Side-chain recognition between a nanobody and a bacterial transcriptional regulator

The target is the anaerobic benzoate catabolism transcriptional regulator from Coriobacteriia, possibly a single domain of it. All structures and outcomes here are computed predictions, and real binding may differ.

Target sequence: MDESRFRNTRIELGSTIKRLRVAQGLSQRKLALMIGMDYSYICNIENGRANASIDALLKIADGLGVRLRDLIP

Starting nanobody: QVQLVESGGALVQPGGSLRLSCAASGFTVSNYNMSWYRQAPGKEREWVAAILRLTSRISYEDSVKGRFTISRDDARNTVYLQMNSLKPEDTAVYYCARPDNTGGRLELYWGQGTQVTVSS

Structure prediction before any mutation:
Amino acid sequence: MDESRFRNTRIELGSTIKRLRVAQGLSQRKLALMIGMDYSYICNIENGRANASIDALLKIADGLGVRLRDLIP
Amino acid sequence: QVQLVESGGALVQPGGSLRLSCAASGFTVSNYNMSWYRQAPGKEREWVAAILRLTSRISYEDSVKGRFTISRDDARNTVYLQMNSLKPEDTAVYYCARPDNTGGRLELYWGQGTQVTVSS
Repeated sequence: MDESRFRNTRIELGSTIKRLRVAQGLSQRKLALMIGMDYSYICNIENGRANASIDALLKIADGLGVRLRDLIP
Repeated sequence: QVQLVESGGALVQPGGSLRLSCAASGFTVSNYNMSWYRQAPGKEREWVAAILRLTSRISYEDSVKGRFTISRDDARNTVYLQMNSLKPEDTAVYYCARPDNTGGRLELYWGQGTQVTVSS
């Protein structure tokens, strides 16, 4: 199993989320408050440390006003 | 065209109240997440409150929670921010915002803003 390939994808996904969040002037904590998600989960997703669920990514995409496909590398 | 026009900003004393309005045209407010941001002198624009489109989930940043109330009037296509117990720290230009991905850029639509000044 190529675990490094999964890590690289998570890092790219997290980087995209961070860029979009920052472009909207949102801290991780403020995004968490906005969409009703745990702050540490957002932090771990952005840093590529979490295996984010589809529902988590849908919440993030919706809160940022983008489609899920816009988050996926 | 998408337009957001904020109004209701004024000079008020500490402890006072104001109601800000954001009149929207070119889109239906209930189809988008709607937010208020503010920009204090010498600072970056910061998120204050939001109402999410489908769930109507309402959220606030910590310093305004319990004092500010965001609401939406779908019939008037308008978003409001009721601000109570105002403090000098609330002095800022307040902007209504909506997400956008026009031309492949992921930015927010903003209005021109309305000035709120809280001065003792």

Numbering is sequential along each chain, without an antibody scheme, and residues belong to the binder unless marked as the target's.

The starting design sits against a largely helical surface, using both its loops and its framework. Trp47, Ala50, Leu52 and Ser59 gather around target Met34, while Arg57 hydrogen-bonds to the backbone there. Asn33 and Arg53 engage target Asp62, Tyr37 bonds to the backbone of target Gln24, and Glu46 forms a salt bridge with target Lys30. In CDR3, Pro99, Leu106 and Leu108 together cover target Leu20, Gln24, Gly65 and Val66. This design is the first running best, and each mutant is made from and compared with the running best at that point.

1. In p.Arg57Asn/p.Pro99His, CDR2 gives up an arginine that bonds to the backbone of target Leu33 and Met34 and lies against target Ile35, and CDR3 a proline resting on target Gly65. The mutant is expected to be a much weaker binder. No reliable pose emerges, so contacts cannot show which change is responsible.

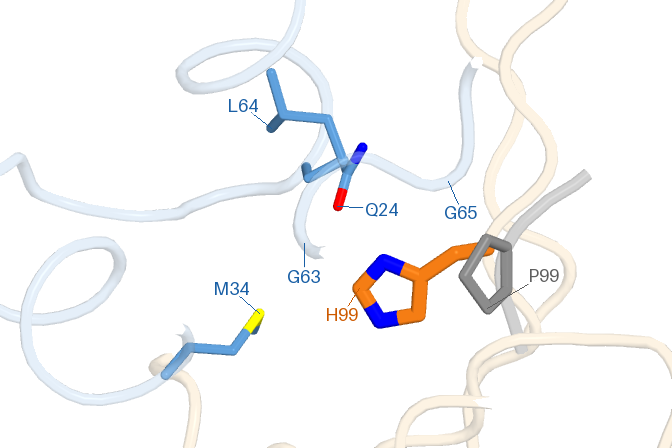
The p.Pro99His change near target Gln24 and Gly65, with the old side chain gray, the new one orange and target residues blue. Dashes in these pictures mark polar contacts in a single prediction; the text goes by what most predictions agree on, which may be fewer bonds.

2. The change p.Arg57Ile replaces only that arginine, which spans target Leu33 to Ile35. The calculation disfavors it. Isoleucine just grazes target Met34 and Ile35, although Leu52, Thr55 and Ser59 gain contacts. The likely cost is the lost hydrogen bonding to the target backbone, which a short hydrocarbon side chain cannot supply.

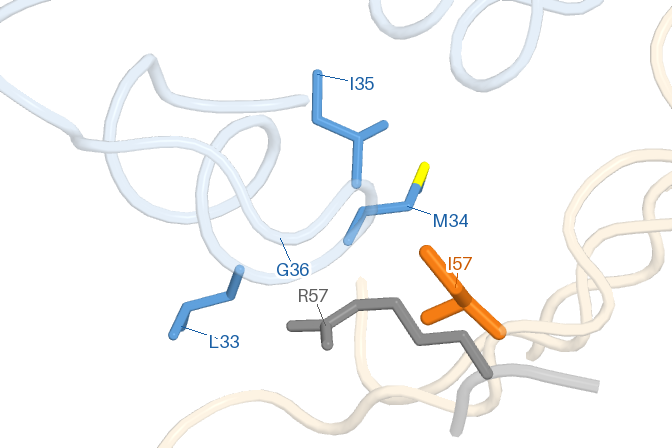
The p.Arg57Ile change beside target Leu33, Met34 and Ile35.

3. With p.Pro99Ser, a small polar residue replaces the ring lying on target Gly65. Predicted binding is about the same, and proline stays. Ser99 hydrogen-bonds to target Gln24, and Asn33 and Leu52 pick up contacts around target Gly63, perhaps balancing the lost packing.

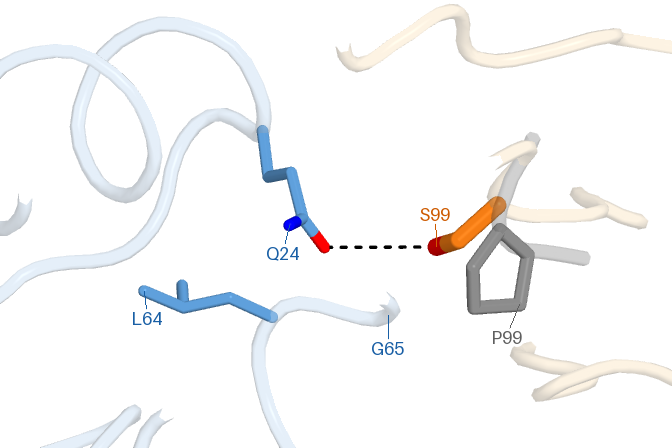
The p.Pro99Ser change with target Gln24, Leu64 and Gly65.

4. In CDR1, p.Asn33Tyr puts an aromatic ring where asparagine bonds to the backbone of target Asp62. This mutant is strongly disfavored by the calculation. It cannot be placed on the target with confidence, and one possible reason is that a broad, rigid ring does not fit here.

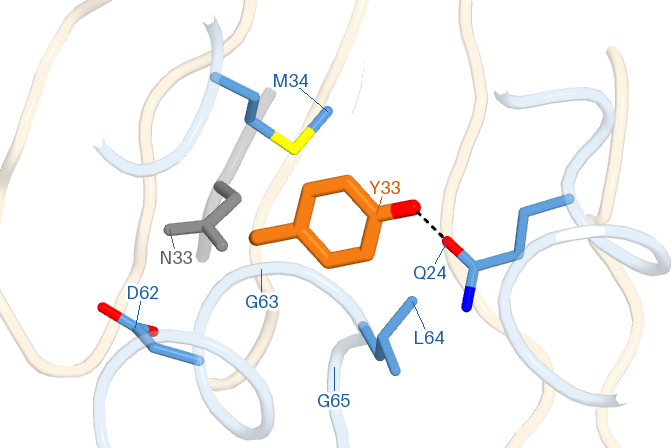
The p.Asn33Tyr change among target Gln24, Met34 and Asp62.

5. The change p.Leu108Ala trims the CDR3 leucine that leans on target Gln24. The calculation shows no clear preference, so leucine is retained. Alanine makes no lasting contact and Pro99 leaves target Gly65, but Leu52, Ser59 and Leu106 add contacts. The packing at position 108 appears dispensable.

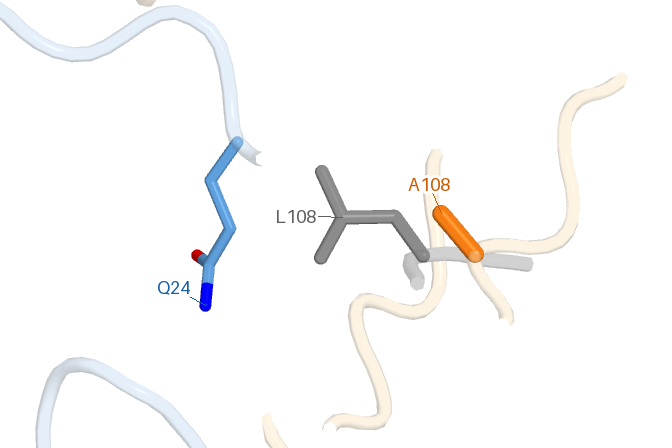
The p.Leu108Ala change next to target Gln24.

6. Mutant p.Asn33Thr exchanges the amide bonded to the backbone of target Asp62 for a branched alcohol. It is expected to be a stronger binder and becomes the running best. Thr33 keeps the bond, Leu52 settles against target Asp62 and Gly63, and the Arg53 backbone bonds to target Asp62. Threonine may help the neighboring CDR2 seat itself.

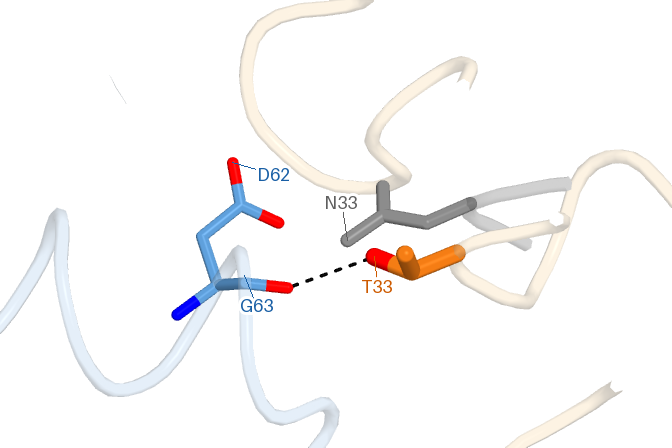
The p.Asn33Thr change facing target Asp62 and Gly63.

7. With Thr33 in place, p.Arg57Asn/p.Leu108Gln substitutes amides for the arginine along target Leu33 to Ile35 and the leucine on target Gln24. A much weaker binder is expected. Gln108 stays against target Gln24 and bonds to its backbone, but Asn57 has no stable partner and Leu52 loses target Gly63. Insufficient reach at position 57 is a plausible cause, though neither change is isolated.

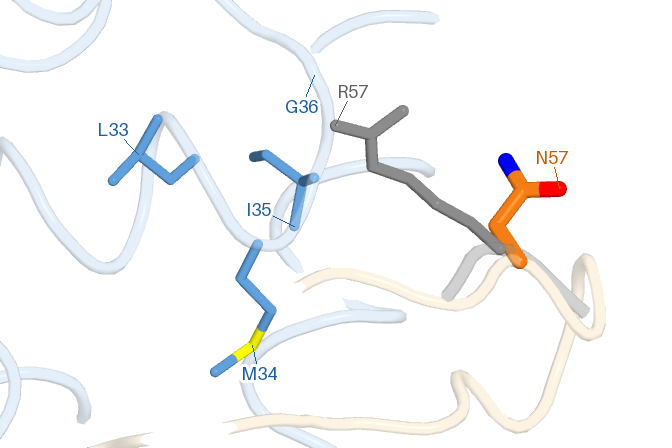
The p.Arg57Asn change alongside target Leu33 to Gly36.

8. The pair p.Leu54Ile/p.Leu108Trp alters two leucines, the first touching target Asp62 and bonding to it through the main chain, the second resting on target Gln24. The result is disfavored by the calculation. Both new residues keep the old contacts, which leaves the decline unexplained.

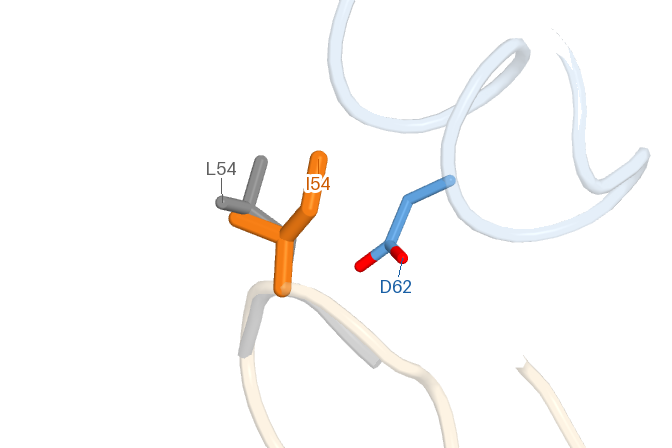
The p.Leu54Ile change beside target Asp62.

9. In p.Arg57Gln, a fairly long neutral side chain replaces the arginine bonded to the backbone of target Leu33 and Met34. The mutant is expected to be a weaker binder. Glutamine only brushes target Met34 to Gly36. Thr33 gains a bond to target Asp62, but Thr55 loses its bonds there and Leu52 parts from target Gly63. A hydrogen-bond donor seems insufficient without arginine's length or guanidinium group.

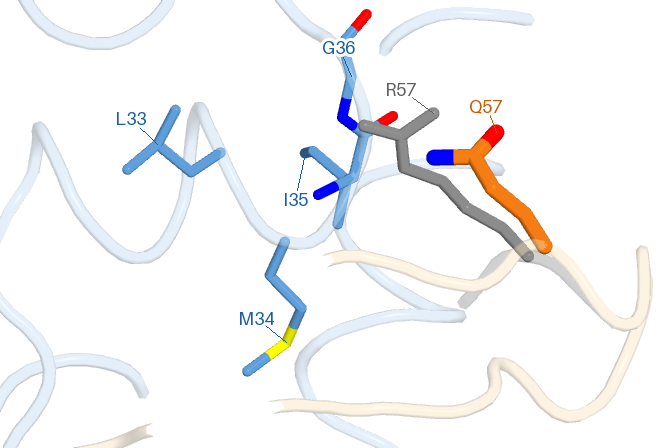
The p.Arg57Gln change near target Met34, Ile35 and Gly36.

10. Both changes in p.Leu52Tyr/p.Ser59Val fall in CDR2. Leu52 touches target Met34, Ile35, Asp62 and Gly63, while Ser59 lies against that methionine and bonds to its backbone. The calculation heavily disfavors the pair and yields no dependable pose. Crowding around the methionine or loss of the serine hydroxyl could be responsible.

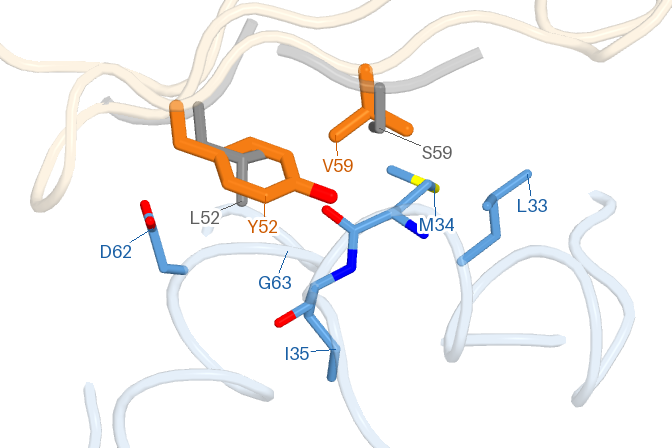
The p.Leu52Tyr/p.Ser59Val changes with target Met34, Ile35, Asp62 and Gly63.

11. The change p.Asn101Trp enlarges a CDR3 residue that only skims target Gly65, Val66, Arg67 and Asp70. Expected binding is essentially unchanged, and the change is not carried forward. Tryptophan covers target Gly65 and Val66 and bonds to the glycine's backbone, so added contact need not bring a predicted gain.

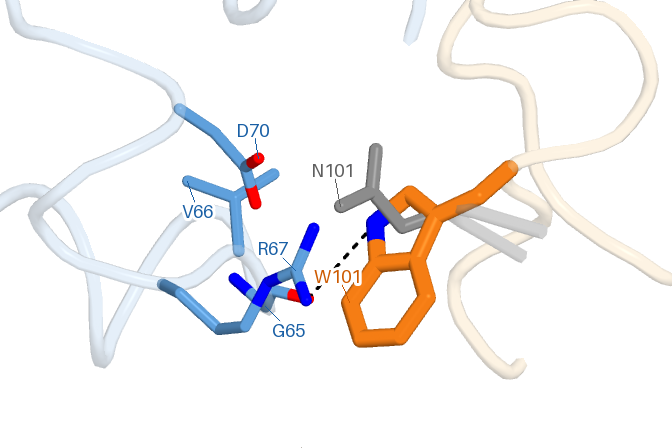
The p.Asn101Trp change by target Gly65, Val66, Arg67 and Asp70.

12. Mutant p.Asn101Tyr/p.Leu106Asn replaces the same lightly engaged asparagine, together with the leucine on target Leu20. It is favored by the calculation and takes over as the running best. Tyr101 lies on target Val66, while Asn106 keeps contact with target Leu20 and hydrogen-bonds to target Gln24. Either the ring on a nonpolar surface or the new bond may account for the gain.

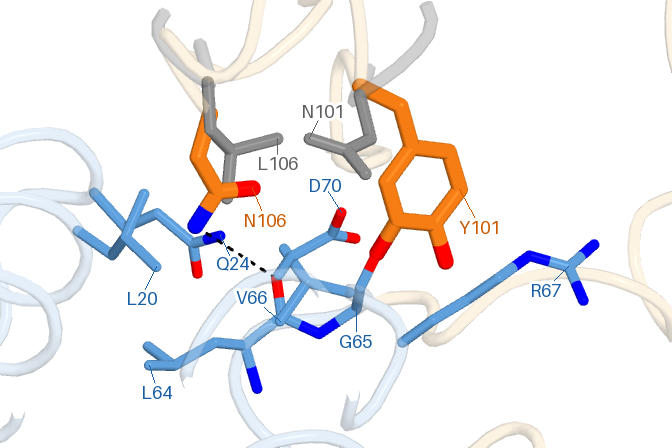
The p.Asn101Tyr/p.Leu106Asn changes near target Leu20, Gln24 and Val66.

13. In p.Arg57Thr/p.Tyr101Pro, smaller residues replace the arginine along target Leu33 to Ile35 and the tyrosine on target Val66. The expectation is a weaker binder. Thr57 hardly reaches target Met34, Pro101 holds no persistent contact, and Asn106 loses its bond to target Gln24. Since both sites give up interactions, both changes may contribute.

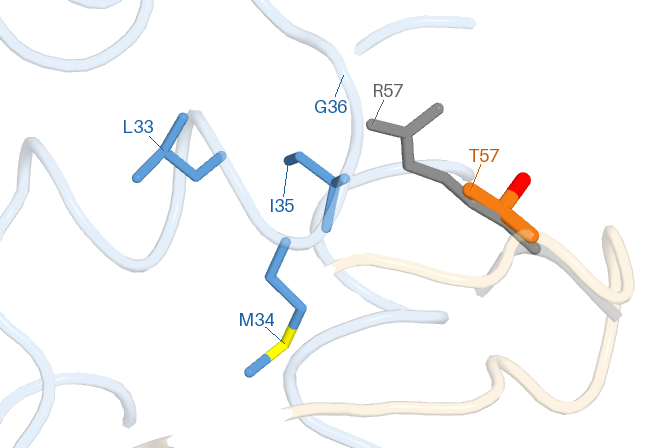
The p.Arg57Thr change opposite target Leu33, Met34 and Ile35.

14. The pair p.Ala50Glu/p.Arg105Gln changes the CDR2 alanine against target Met34 and a CDR3 arginine in glancing contact with target Arg19 and Ala23. This is expected to be a far weaker binder. With no trustworthy pose the cause is uncertain, but a larger, charged side chain probably suits the nonpolar methionine poorly.

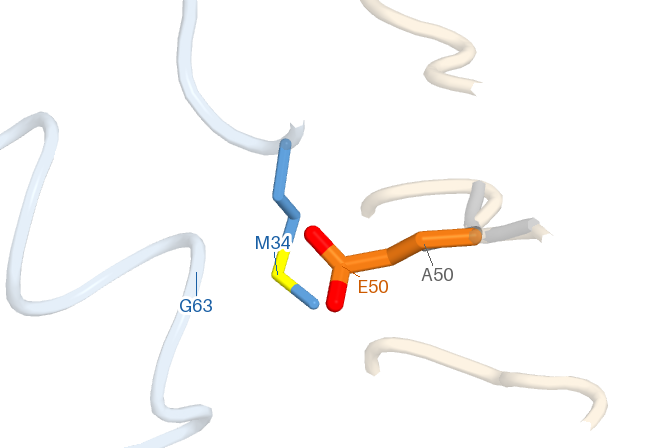
The p.Ala50Glu change near target Met34 and Gly63, with the mutant laid onto the earlier design's pose.

15. Mutant p.Thr33Lys/p.Asn106Leu replaces the threonine bonded to the backbone of target Asp62 and returns leucine to the site touching target Leu20 and Gln24. The calculation favors it, making it the running best. Lys33 runs along target Met34, Gly63 and Gly65, bonding to target Gln24 and the backbone of target Gly63. Leu106 covers target Leu20, Ala23 and Gln24, and Arg57 adds packing on target Met34. Meanwhile, Arg53 nears the like-charged target Arg67, and the Glu46 salt bridge, the Ser59 hydrogen bond and the Leu52 contact with target Ile35 disappear. Flexible lysine may fit where tyrosine seemingly cannot, though its effect is inseparable from the leucine's.

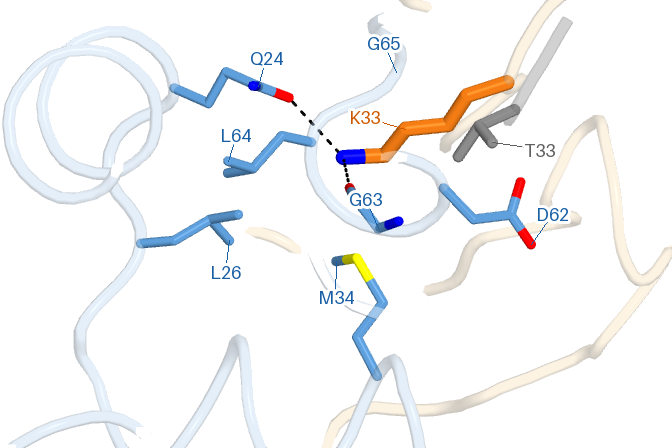
The p.Thr33Lys change among target Gln24, Met34, Gly63 and Gly65.

16. Two arginines change in p.Arg53Gln/p.Arg105Ile. Arg53 bonds through its backbone to target Asp62 and sits near target Arg67, while Arg105 scarcely meets target Arg19. The mutant is neither favored nor disfavored by the calculation, and the running best stands. Gln53 keeps the backbone bond without the like-charge pairing, and Ile105 makes no regular contact. Neither arginine side chain seems essential.

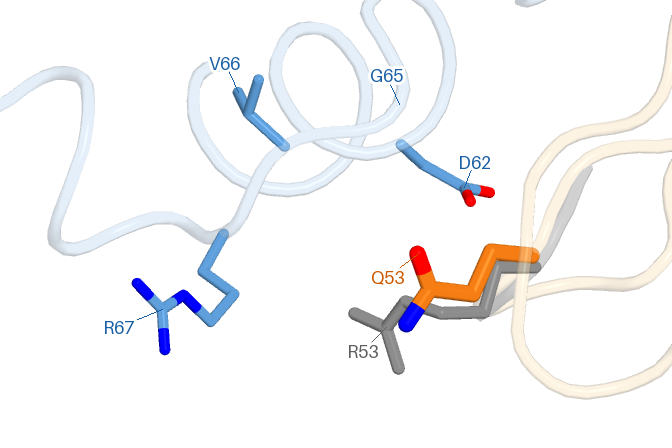
The p.Arg53Gln change near target Asp62 and Arg67.

17. With p.Leu54Arg/p.Leu108His, polar residues replace the leucines on target Asp62 and Gln24, respectively. The mutant is expected to bind much more weakly. Both positions keep their contacts, Ser59 regains its bond, and Arg53 is no longer close to target Arg67. These contacts do not account for the large drop.

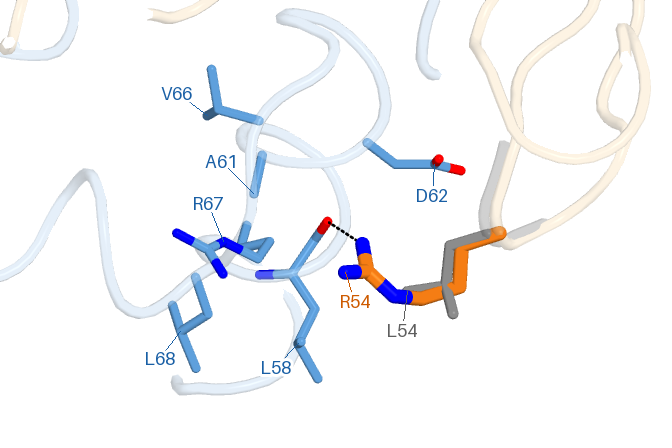
The p.Leu54Arg change with target Leu58, Asp62 and Arg67.

18. The pair p.Tyr101Arg/p.Arg105Tyr swaps two CDR3 residues, a tyrosine now lying across target Leu20, Val66 and Asp70 and an arginine that grazes target Arg19. The calculation disfavors the swap. Tyr105 meets target Val66 and Asp70 and bonds to the latter, but Arg101 finds no steady partner. Gly104 loses its backbone bond to target Arg19, and Leu106 trades target Gln24 for that arginine. The ring appears better placed at position 101.

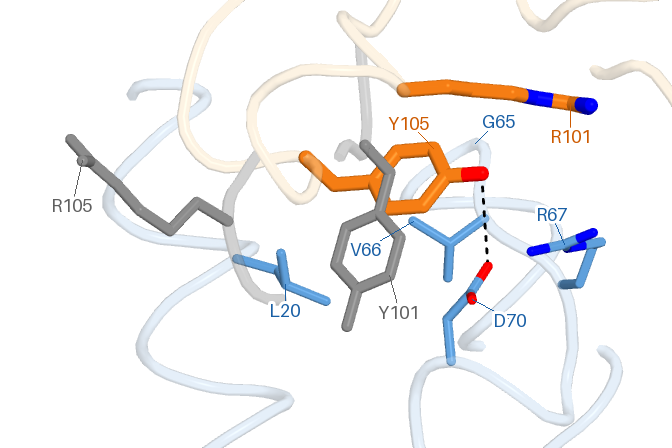
The p.Tyr101Arg/p.Arg105Tyr changes near target Leu20, Val66 and Asp70, with the old binder laid onto the new pose.

19. In p.Arg53Trp/p.Pro99Tyr, aromatic residues replace the arginine whose backbone bonds to target Asp62 and the proline on target Gly65. A far weaker binder is predicted. Trp53 keeps the bond and spreads over target Asp62, Gly65 and Arg67. Tyr99 meets target Gln24, which Leu106 and Leu108 both lose, and Tyr101 bonds to target Arg19 in place of Gly104. Bulk at position 99 may disturb CDR3, although the tryptophan could also contribute.

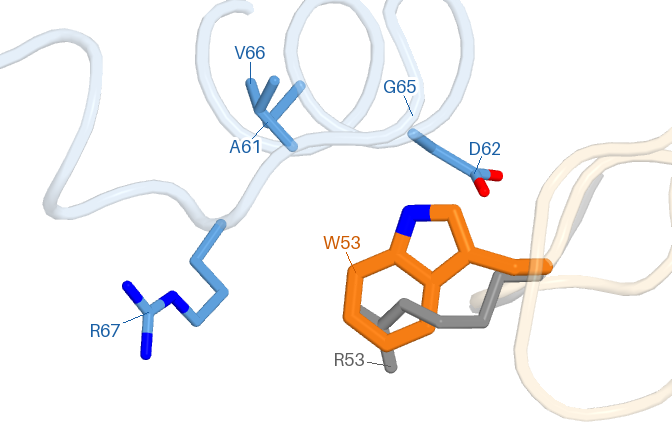
The p.Arg53Trp change beside target Asp62, Gly65 and Arg67.

The best design overall is mutant 15, which differs from the start by p.Asn33Lys/p.Asn101Tyr. Its interface is confidently modelled, and it is expected to be a much stronger binder than the starting design.

Final sequence: QVQLVESGGALVQPGGSLRLSCAASGFTVSNYKMSWYRQAPGKEREWVAAILRLTSRISYEDSVKGRFTISRDDARNTVYLQMNSLKPEDTAVYYCARPDYTGGRLELYWGQGTQVTVSS

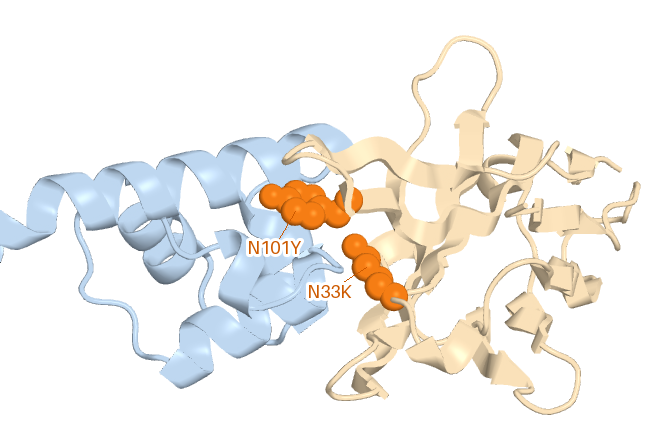
The whole final complex, with the target pale blue, the binder pale orange and the side chains that differ from the start as orange spheres.

Against this target, the predictions favor enclosing target Met34 with Trp47, Leu52 and the small side chains of Ala50 and Ser59, while Arg57 reaches the adjacent target backbone. At position 33 they favor threonine over asparagine, and the best design has a long, flexible lysine linking target Gln24 and Gly63. Target Asp62 is held by the backbone of positions 53 to 55 and the Thr55 hydroxyl. In CDR3, the preferred combination places Tyr101 and Leu106 over the nonpolar patch of target Leu20, Ala23 and Val66, with a compact proline or serine at 99. Alanine at 108 is tolerated, as is glutamine at 53 together with isoleucine at 105.

The predictions argue most directly against shortening Arg57 or placing tyrosine at 33. With less certainty, because the changes come in pairs, they also disfavor added bulk or charge around target Met34 at positions 50, 52 and 59, aromatic rings at 99, removal of Tyr101, and joint replacement of Leu54 and Leu108.